Side-chain changes in a minibinder against a Saponaria officinalis protein

The target was a pectinesterase inhibitor domain-containing protein from Saponaria officinalis.

Target sequence: MYTKTAQLVILVLLTISLHNPRSVNGDDDLVTRLCKSTSSSAECRVCVASVSVDTGLPTTDIGVVEYVMACGTTAIEHVYKDAYAYKSKATDPALKDALHVCHDLGEAAKPSANQVRYDVRIRDFNSAKAIISSQILAVNACADHAKSKGVQLPQEMYRDLEIVNNFWDGMVLKMLDSLH

Starting binder sequence: MSSRLDKLIAILQDFVGVIEAERDADPAAIRRAAFYAEELLAKLEPEADRIDGSDDQREALEEAERRINRILDSV

Predicted structure:
């Protein structure tokens, strides 16, 4: 069984620790500290850095979460925009139908993202986590649908879904768990 | 000054270094990680231009770009 994705994530986490050694009593900056709670601290820090170029570094724990959610929202947009683009070019009816489902499920997640943002801002983390969990299931159902029909989606679609899962399940949910 | 840009460049450099260190990773995982690095680089280059970044900062971004391209060429 091939496990190189897990190896990359482990190596990223180890490298960050080695580059930023600290005593037991030492403190990390806000972003580093919040990102340590995630499954991929380095990807979390890169996401926050990307958002920070335009908006400045976040100054609160809620701000860090919101920045990672911005990356997660962009990842969802890639799912339904790529599904639409591939559907427009596809000639196989089964593939077109599977891509149509991916587009619809991805686009339907948009209202959920607004509600999650509100819940996070008011520190209602239990409500936010429940909606995020439902959002993840709904977005991934598109790949499940394709599989049930024996349809292989374009490789880019599977990458898009993996990125959604990394941000929402691997990062946002983990950070929300750590804020209690 | 430009300490915010320095911090963001350091994050990019650290991440690129992690990707380079993983020789046996699945090519798809390497391409995904390089995608994150490219996205950050694409934001930092215009920012360095906007604030008239130092020669050192511009050189660091150019080197990061070369490193990312070598990674992508190897997979």
């Amino acid at each position: 069984m091939y496990t190189k994705t897990a190896q990359l994530v482990i190596l990223v986490l180890l490298t960050i620790s080695l580059h930023n050694p600290r005593s037991v009593n030492g403190d990390d900056d806000l972003v580093t500290r919040l990102c340590k709670s995630t499954s991929s601290s380095a990807e979390c820090r890169v996401c926050v850095a990307s958002v920070s170029v335009d908006t400045g570094l976040p100054t609160t724990d809620i701000g860090v979460v919101e920045y990672v959610m911005a990356c997660g929202t962009t990842a969802i947009e890639h799912v339904y925009k790529d599904a639409y683009a591939y559907k427009s070019k596809a000639t196989d009816p089964a593939l077109k139908d599977a891509l149509h489902v991916c587009h619809d499920l991805g686009e339907a997640a948009k209202p959920s993202a607004n509600q999650v943002r509100y819940d996070v801002r008011i520190r209602d983390f239990n409500s936010a986590k429940a909606i995020i969990s439902s959002q993840i299931l709904a977005v991934n159902a598109c790949a499940d649908h394709a599989k049930s029909k024996g349809v292989q989606l374009p490789q880019e679609m599977y990458r898009d879904l993996e990125i959604v899962n990394n941000f929402w399940d691997g990062m946002v949910l983990k950070m929300l768990d750590s804020l209690h | 000054m430009s300490s915010r840009l320095d911090k963001l460049i350091a994050i990019l450099q650290d991440f690129v270094g992690v990707i380079e260190a993983e020789r046996d990773a699945d090519p798809a995982a390497i391409r995904r990680a390089a995608f994150y690095a490219e996205e950050l680089l694409a934001k930092l280059e215009p920012e360095a231009d906007r604030i008239d970044g130092s020669d050192d900062q511009r050189e660091a971004l150019e080197e990061a770009e070369r490193r990312i391209n070598r990674i992508l060429d190897s997979v």

All structures here were predicted, and every outcome was computed from their interfaces rather than measured.

The first mutant combined Arg32→Lys and Lys43→Glu in the binder's second helix. In the parent, initially the starting design, Arg32 lay against the target's Ile163 and formed a salt bridge with Glu162, while Lys43 touched Ser50 and Val53 and paired with Asp54. Predicted affinity fell sharply, and no reliable pose emerged. Lys32 kept its positive charge, whereas Glu43 would face the like charge of Asp54, making it the likelier cause.

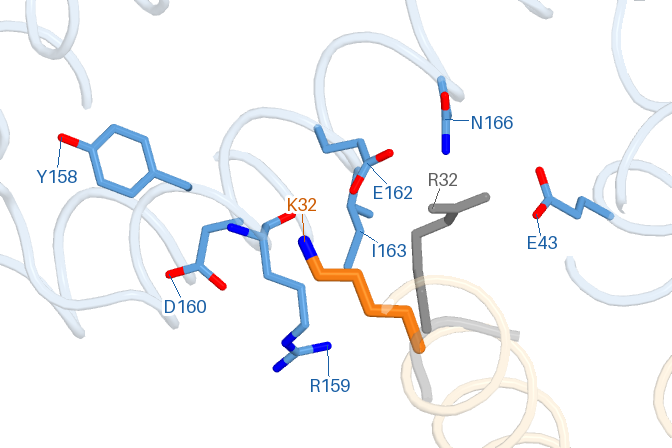
Arg32→Lys laid onto the parent's pose near target Glu162 and Ile163, with the old side chain gray, the new one orange and target residues blue. Dashes in these pictures mark polar contacts in a single prediction; only those that persist from model to model count as bonds in the text.

Asp24→Glu lengthened a binder loop residue that had no consistent contact with the target. The change was predicted to be harmless but no help. Although the pose shifted, Glu24 found no lasting partner either, so the extra methylene apparently had little to act on.

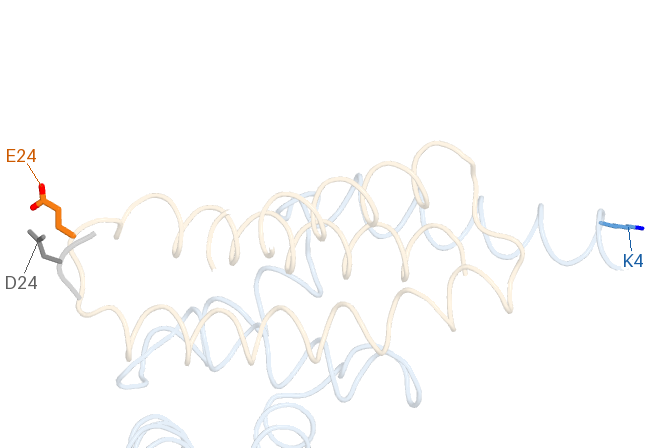
Asp24→Glu, shown with target Lys4.

Lys43→Leu came alone, replacing the lysine that met the target's Ser50, Val53 and Asp54. The modelled interface deteriorated, and the binder could not be placed with confidence. Leucine offers nonpolar surface but cannot pair with aspartate, which suggested that lysine's charge or reach mattered here.

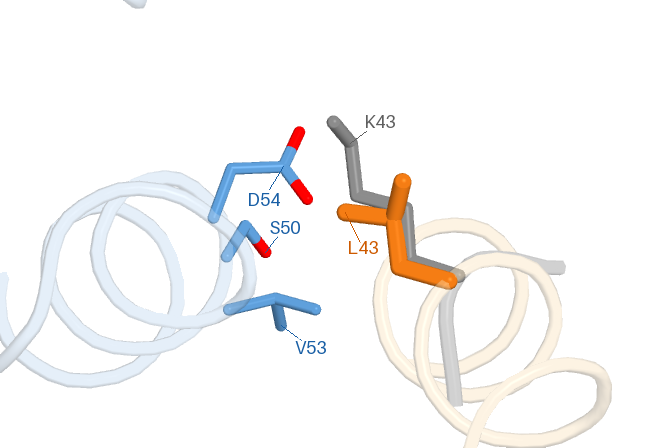
Lys43→Leu beside target Ser50, Val53 and Asp54.

Val18→Asp and Ile30→Leu altered one residue in each of the binder's first two helices, neither in regular contact with the target. Predicted affinity stayed about level. In a shifted pose, Asp18 grazed the target's Ala42 and Leu30 remained out of contact. Binder Tyr36 gained a hydrogen bond to Asn166 while binder Ile11 lost its packing on Arg45, perhaps an even trade.

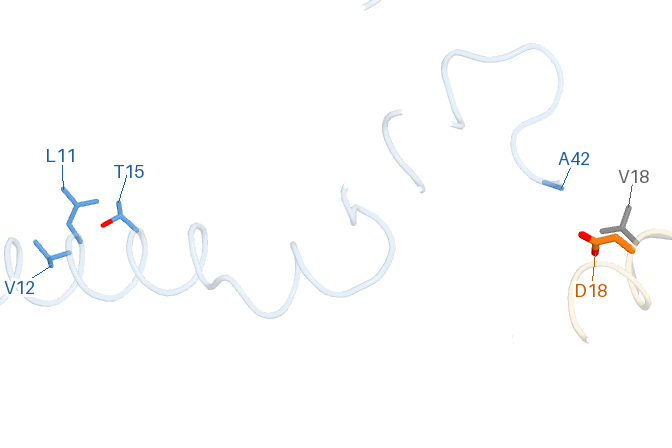
Val18→Asp with target Ala42, Leu11, Val12 and Thr15.

Glu47→Leu replaced a second-helix residue that rested on the target's Val53. This was expected neither to help nor to hurt, and the parent was retained. Leu47 rested on the same valine, suggesting that the contact needed carbon atoms more than charge. As the pose moved, binder Arg50 gained a salt bridge to Asp54 and binder Leu44 left Val53.

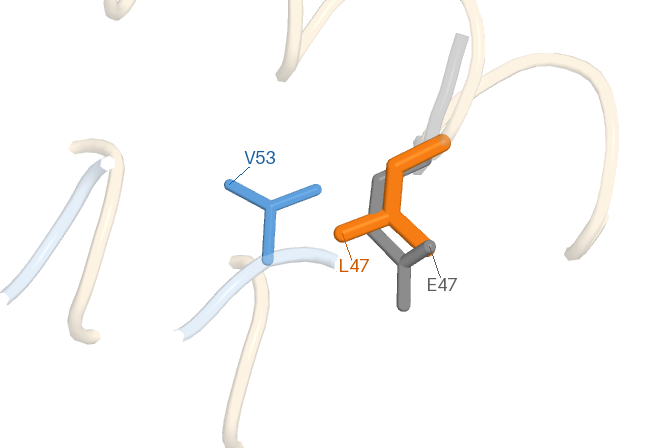
Glu47→Leu next to target Val53.

The next mutant carried Phe15→Glu and Lys43→Ala. Binder Phe15, in the first helix, covered the target's Ala42, Glu43 and Val46, and Lys43 supplied the salt bridge to Asp54. The pair was predicted to diminish binding greatly, and it yielded no dependable pose. Glu15 would bring a negative charge to a partly nonpolar patch beside another glutamate, and Ala43 could not pair with Asp54. Either might have been responsible.

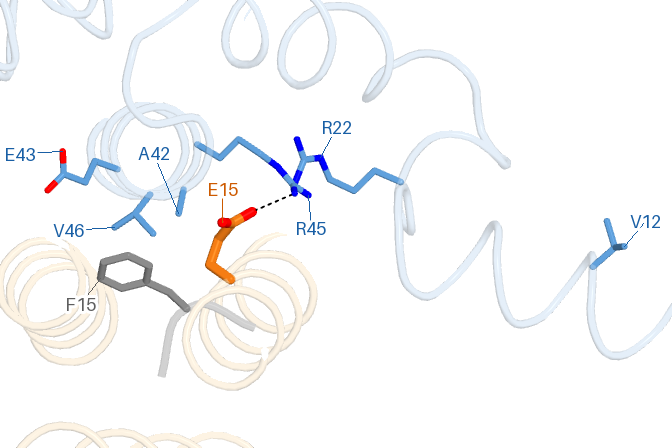
Phe15→Glu with target Ala42, Glu43, Arg45 and Val46.

Asp14→Ala and Glu47→Arg removed two acidic groups from the binder. Asp14, in the first helix, brushed the target's Arg45, and Glu47 lay on Val53. Together the changes were expected to hurt, and the pose became uncertain. Since position 47 had already tolerated losing its charge, plausible causes were the missing acid near Arg45 or a poor fit for the long arginine.

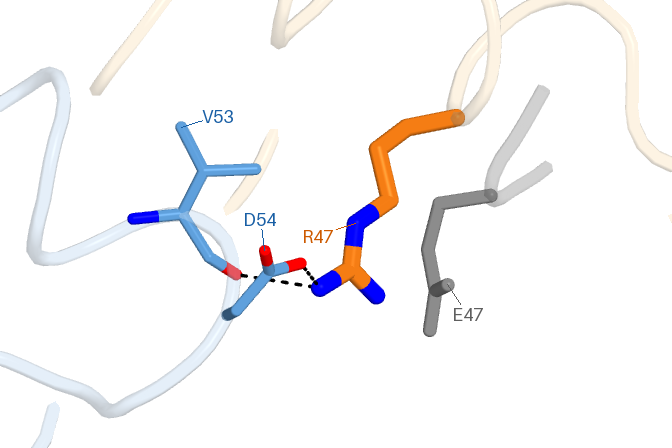
Glu47→Arg near target Val53 and Asp54.

Glu22→Phe changed a binder loop residue without a stable target contact, while Arg32→Gln replaced the arginine that touched Ile163 and paired with Glu162. The modelled interface was about as good as the parent's. Phe22 made no steady contact, and Gln32 only skimmed the target's Arg159, Glu162, Ile163 and Asn166. The salt bridge at position 32 therefore seemed dispensable in this mutant.

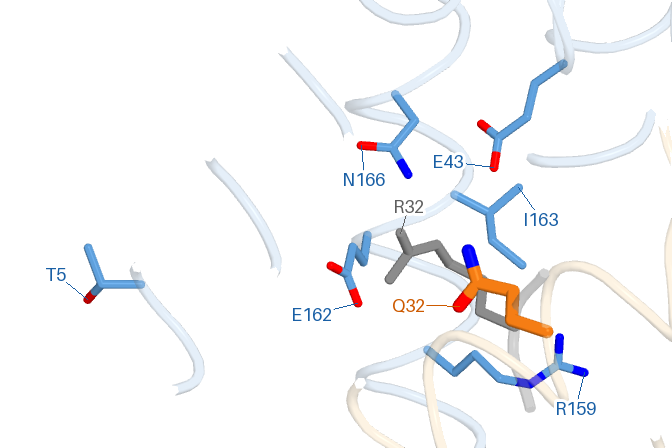
Arg32→Gln with target Arg159, Glu162, Ile163 and Asn166.

Arg4→Asn was paired with Arg32→Lys. In the binder's first helix, Arg4 hydrogen-bonded to the backbone of target Ser52 and Val53 and leaned on Leu57, while Arg32 met Glu162 and Ile163. Predicted affinity hardly moved. Asn4 just reached Leu57, and Lys32 preserved the salt bridge to Glu162. Arg4's hydrogen bonds apparently contributed little, and the tolerance of Lys32 pointed further toward Lys43→Glu as the first mutant's problem.

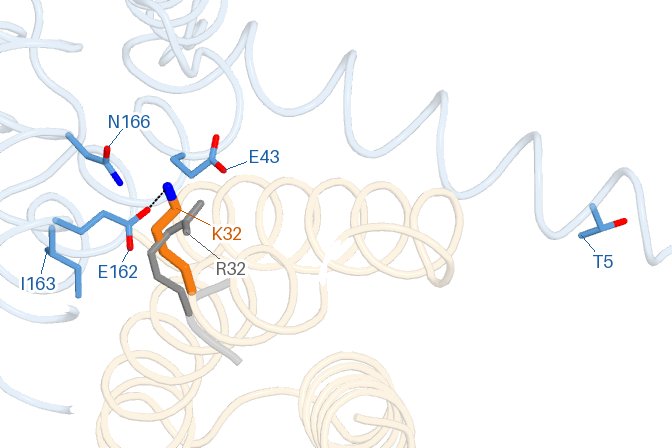
Arg32→Lys with target Glu43, Glu162 and Ile163.

Glu22→Val and Leu40→Gln came next. Binder Glu22 had no regular partner, whereas Leu40, in the second helix, sat on the target's Val46, Ala49 and Ser50. The combination was predicted to be very harmful, leaving no credible pose. Position 22 had already accepted a nonpolar residue, so the likelier cause was Gln40, whose amide would be costly to bury against valine and alanine.

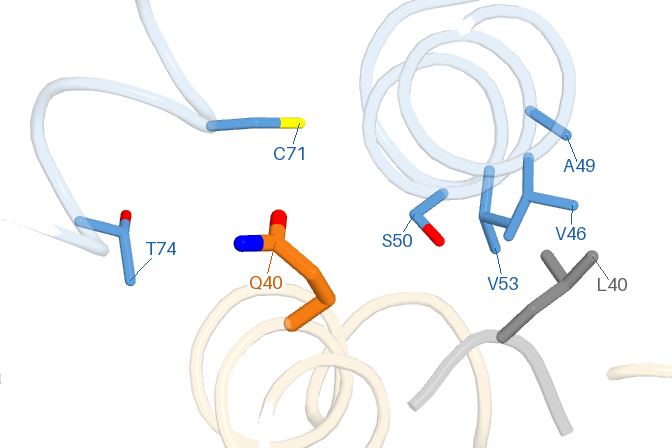
Leu40→Gln laid onto the parent's pose, with target Val46, Ala49, Ser50 and Val53.

Ser2→Asp changed a residue near the binder's N-terminus with no consistent target contact, and Ala29→Arg replaced a second-helix residue that grazed the target's Thr5. Predicted affinity rose, and this mutant became the parent. Neither new side chain held a steady contact with the target, so their contacts did not explain the gain.

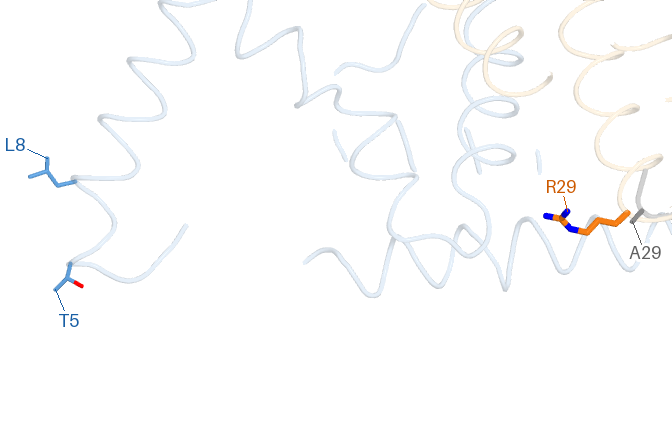
Ala29→Arg with target Thr5 and Leu8.

Arg32→Tyr and Leu44→Thr were made in the binder's second helix. In the new parent, Arg32 formed salt bridges with the target's Glu43 and Glu162 and touched Ile163, while Leu44 lay on Val53. The changes were predicted to diminish binding. Tyr32 hydrogen-bonded to Glu43 and stayed on Ile163, but Thr44 had no lasting contact. The pose shifted, bringing binder Arg4 onto Val53 and Tyr36 onto Val46 while drawing Glu47 away from Val53. The lost salt bridges, the smaller residue at 44, or both could account for the decline.

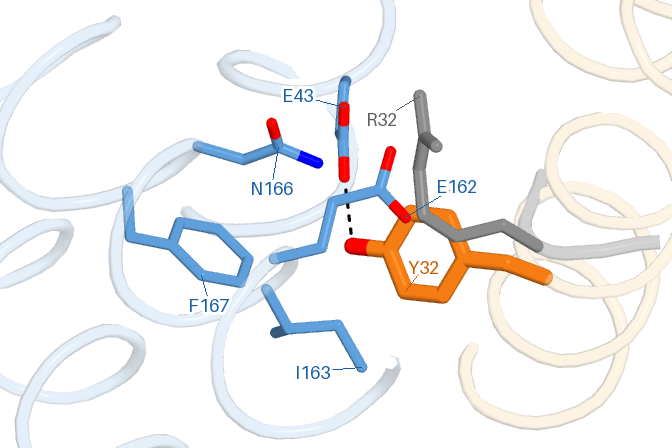
Arg32→Tyr with target Glu43, Glu162 and Ile163.

Another mutant combined Asp14→Lys and Tyr36→Met. Binder Asp14 now formed a salt bridge with the target's Arg45, and Tyr36, in the second helix, packed against Glu43 and Phe167. The modelled interface deteriorated severely. Lys14 had no stable partner, Met36 lay on Val46, and binder Glu47 lost Val53 as the pose moved. Turning an attraction to Arg45 into a repulsion was a plausible cause, though this mutant could not separate the two changes.

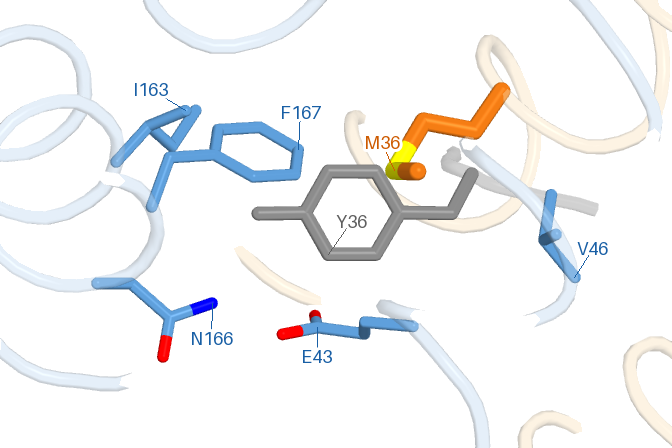
Tyr36→Met with target Glu43, Val46 and Phe167.

Arg4→Leu, made alone, replaced the binder arginine that hydrogen-bonded to the backbone of target Ser52 and Val53. It was predicted to boost binding greatly and was carried into the parent. Leu4 packed against Gly56 and Leu57 in a target loop. Because asparagine here had brought no gain alongside Lys32, the benefit probably came from adding nonpolar packing rather than simply removing the arginine.

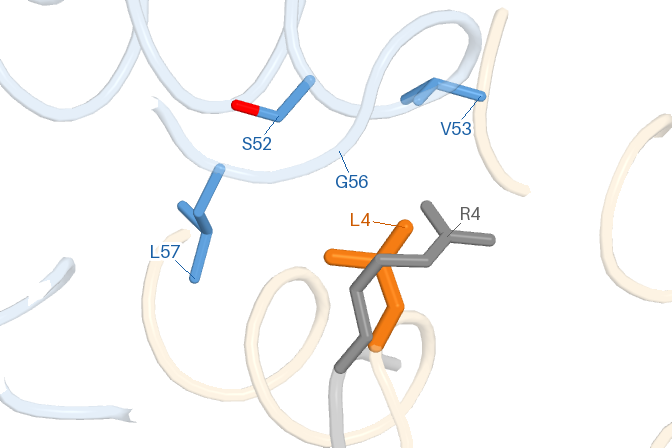
Arg4→Leu with target Ser52, Val53, Gly56 and Leu57.

Ala33→Leu and Tyr36→Met altered neighboring turns of the binder's second helix. Ala33 made only glancing contact with the target's Glu43, and Tyr36 rested on Glu43 and Phe167. The pair was predicted to be helpful, and both changes were kept. Leu33 packed against Glu43, while Met36 touched Glu43 and Val46. The two may have fitted around the glutamate's carbon chain, but neither could be credited alone. Met36's acceptability here cast more suspicion on Lys14 in the earlier pairing, although the parent also differed.

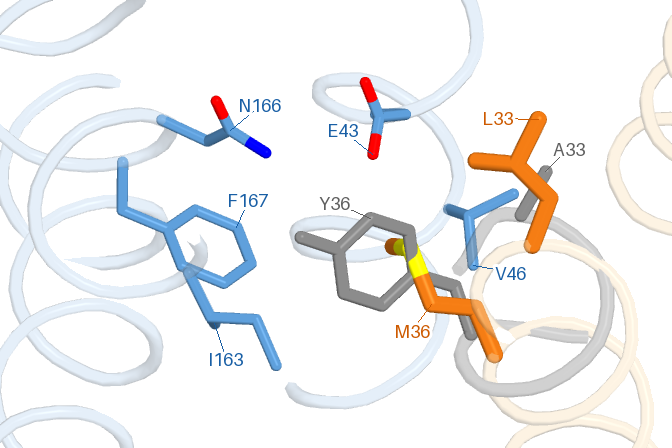
Tyr36→Met and Ala33→Leu with target Glu43, Val46 and Phe167.

That last mutant was the best design overall, carrying Ser2→Asp, Arg4→Leu, Ala29→Arg, Ala33→Leu and Tyr36→Met. Its interface was modelled with confidence, and its predicted binding was far better than the starting design's.

Final binder sequence: MDSLLDKLIAILQDFVGVIEAERDADPARIRRLAFMAEELLAKLEPEADRIDGSDDQREALEEAERRINRILDSV

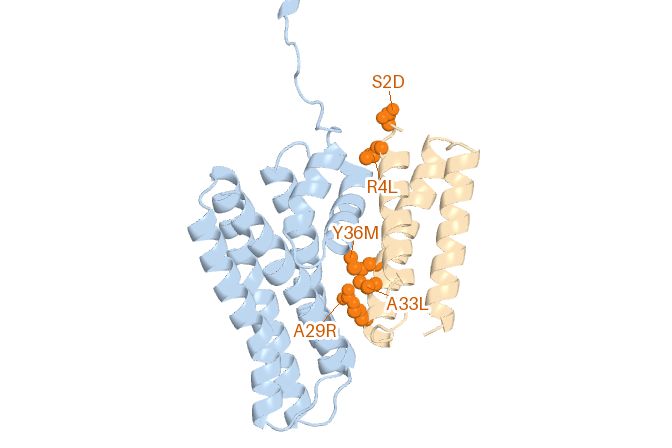
The final complex, with the target pale blue, the binder pale orange and side chains that differ from the start as orange spheres.

Against this target, the predictions favored nonpolar coverage of the helix running from Ala42 to Val53 and of the loop beyond it. Binder Leu8, Ile11, Phe15 and Leu40 covered the helix face around Val46 and Ala49, with Val18 on Ala42 and Leu33 and Met36 against Glu43. The clearest single gain came from leucine at position 4, against the target's Gly56 and Leu57.

Around that core, the predictions favored an acid at binder position 14, opposite Arg45, and lysine at 43, against Ser50 and Val53. Every mutant replacing either scored below its parent, although Lys43's salt bridge to Asp54 was absent from the final model. Position 32 was more forgiving: arginine paired with the target's Glu43 in the final design, but lysine and glutamine had been tolerated. Position 47 accepted glutamate or leucine on Val53, and loop changes at 22 and 24 offered no evident gain. The changes to avoid, mostly inferred from double mutants, were charge reversals at 14 or 43 and polar side chains at 15, 40 and possibly 44.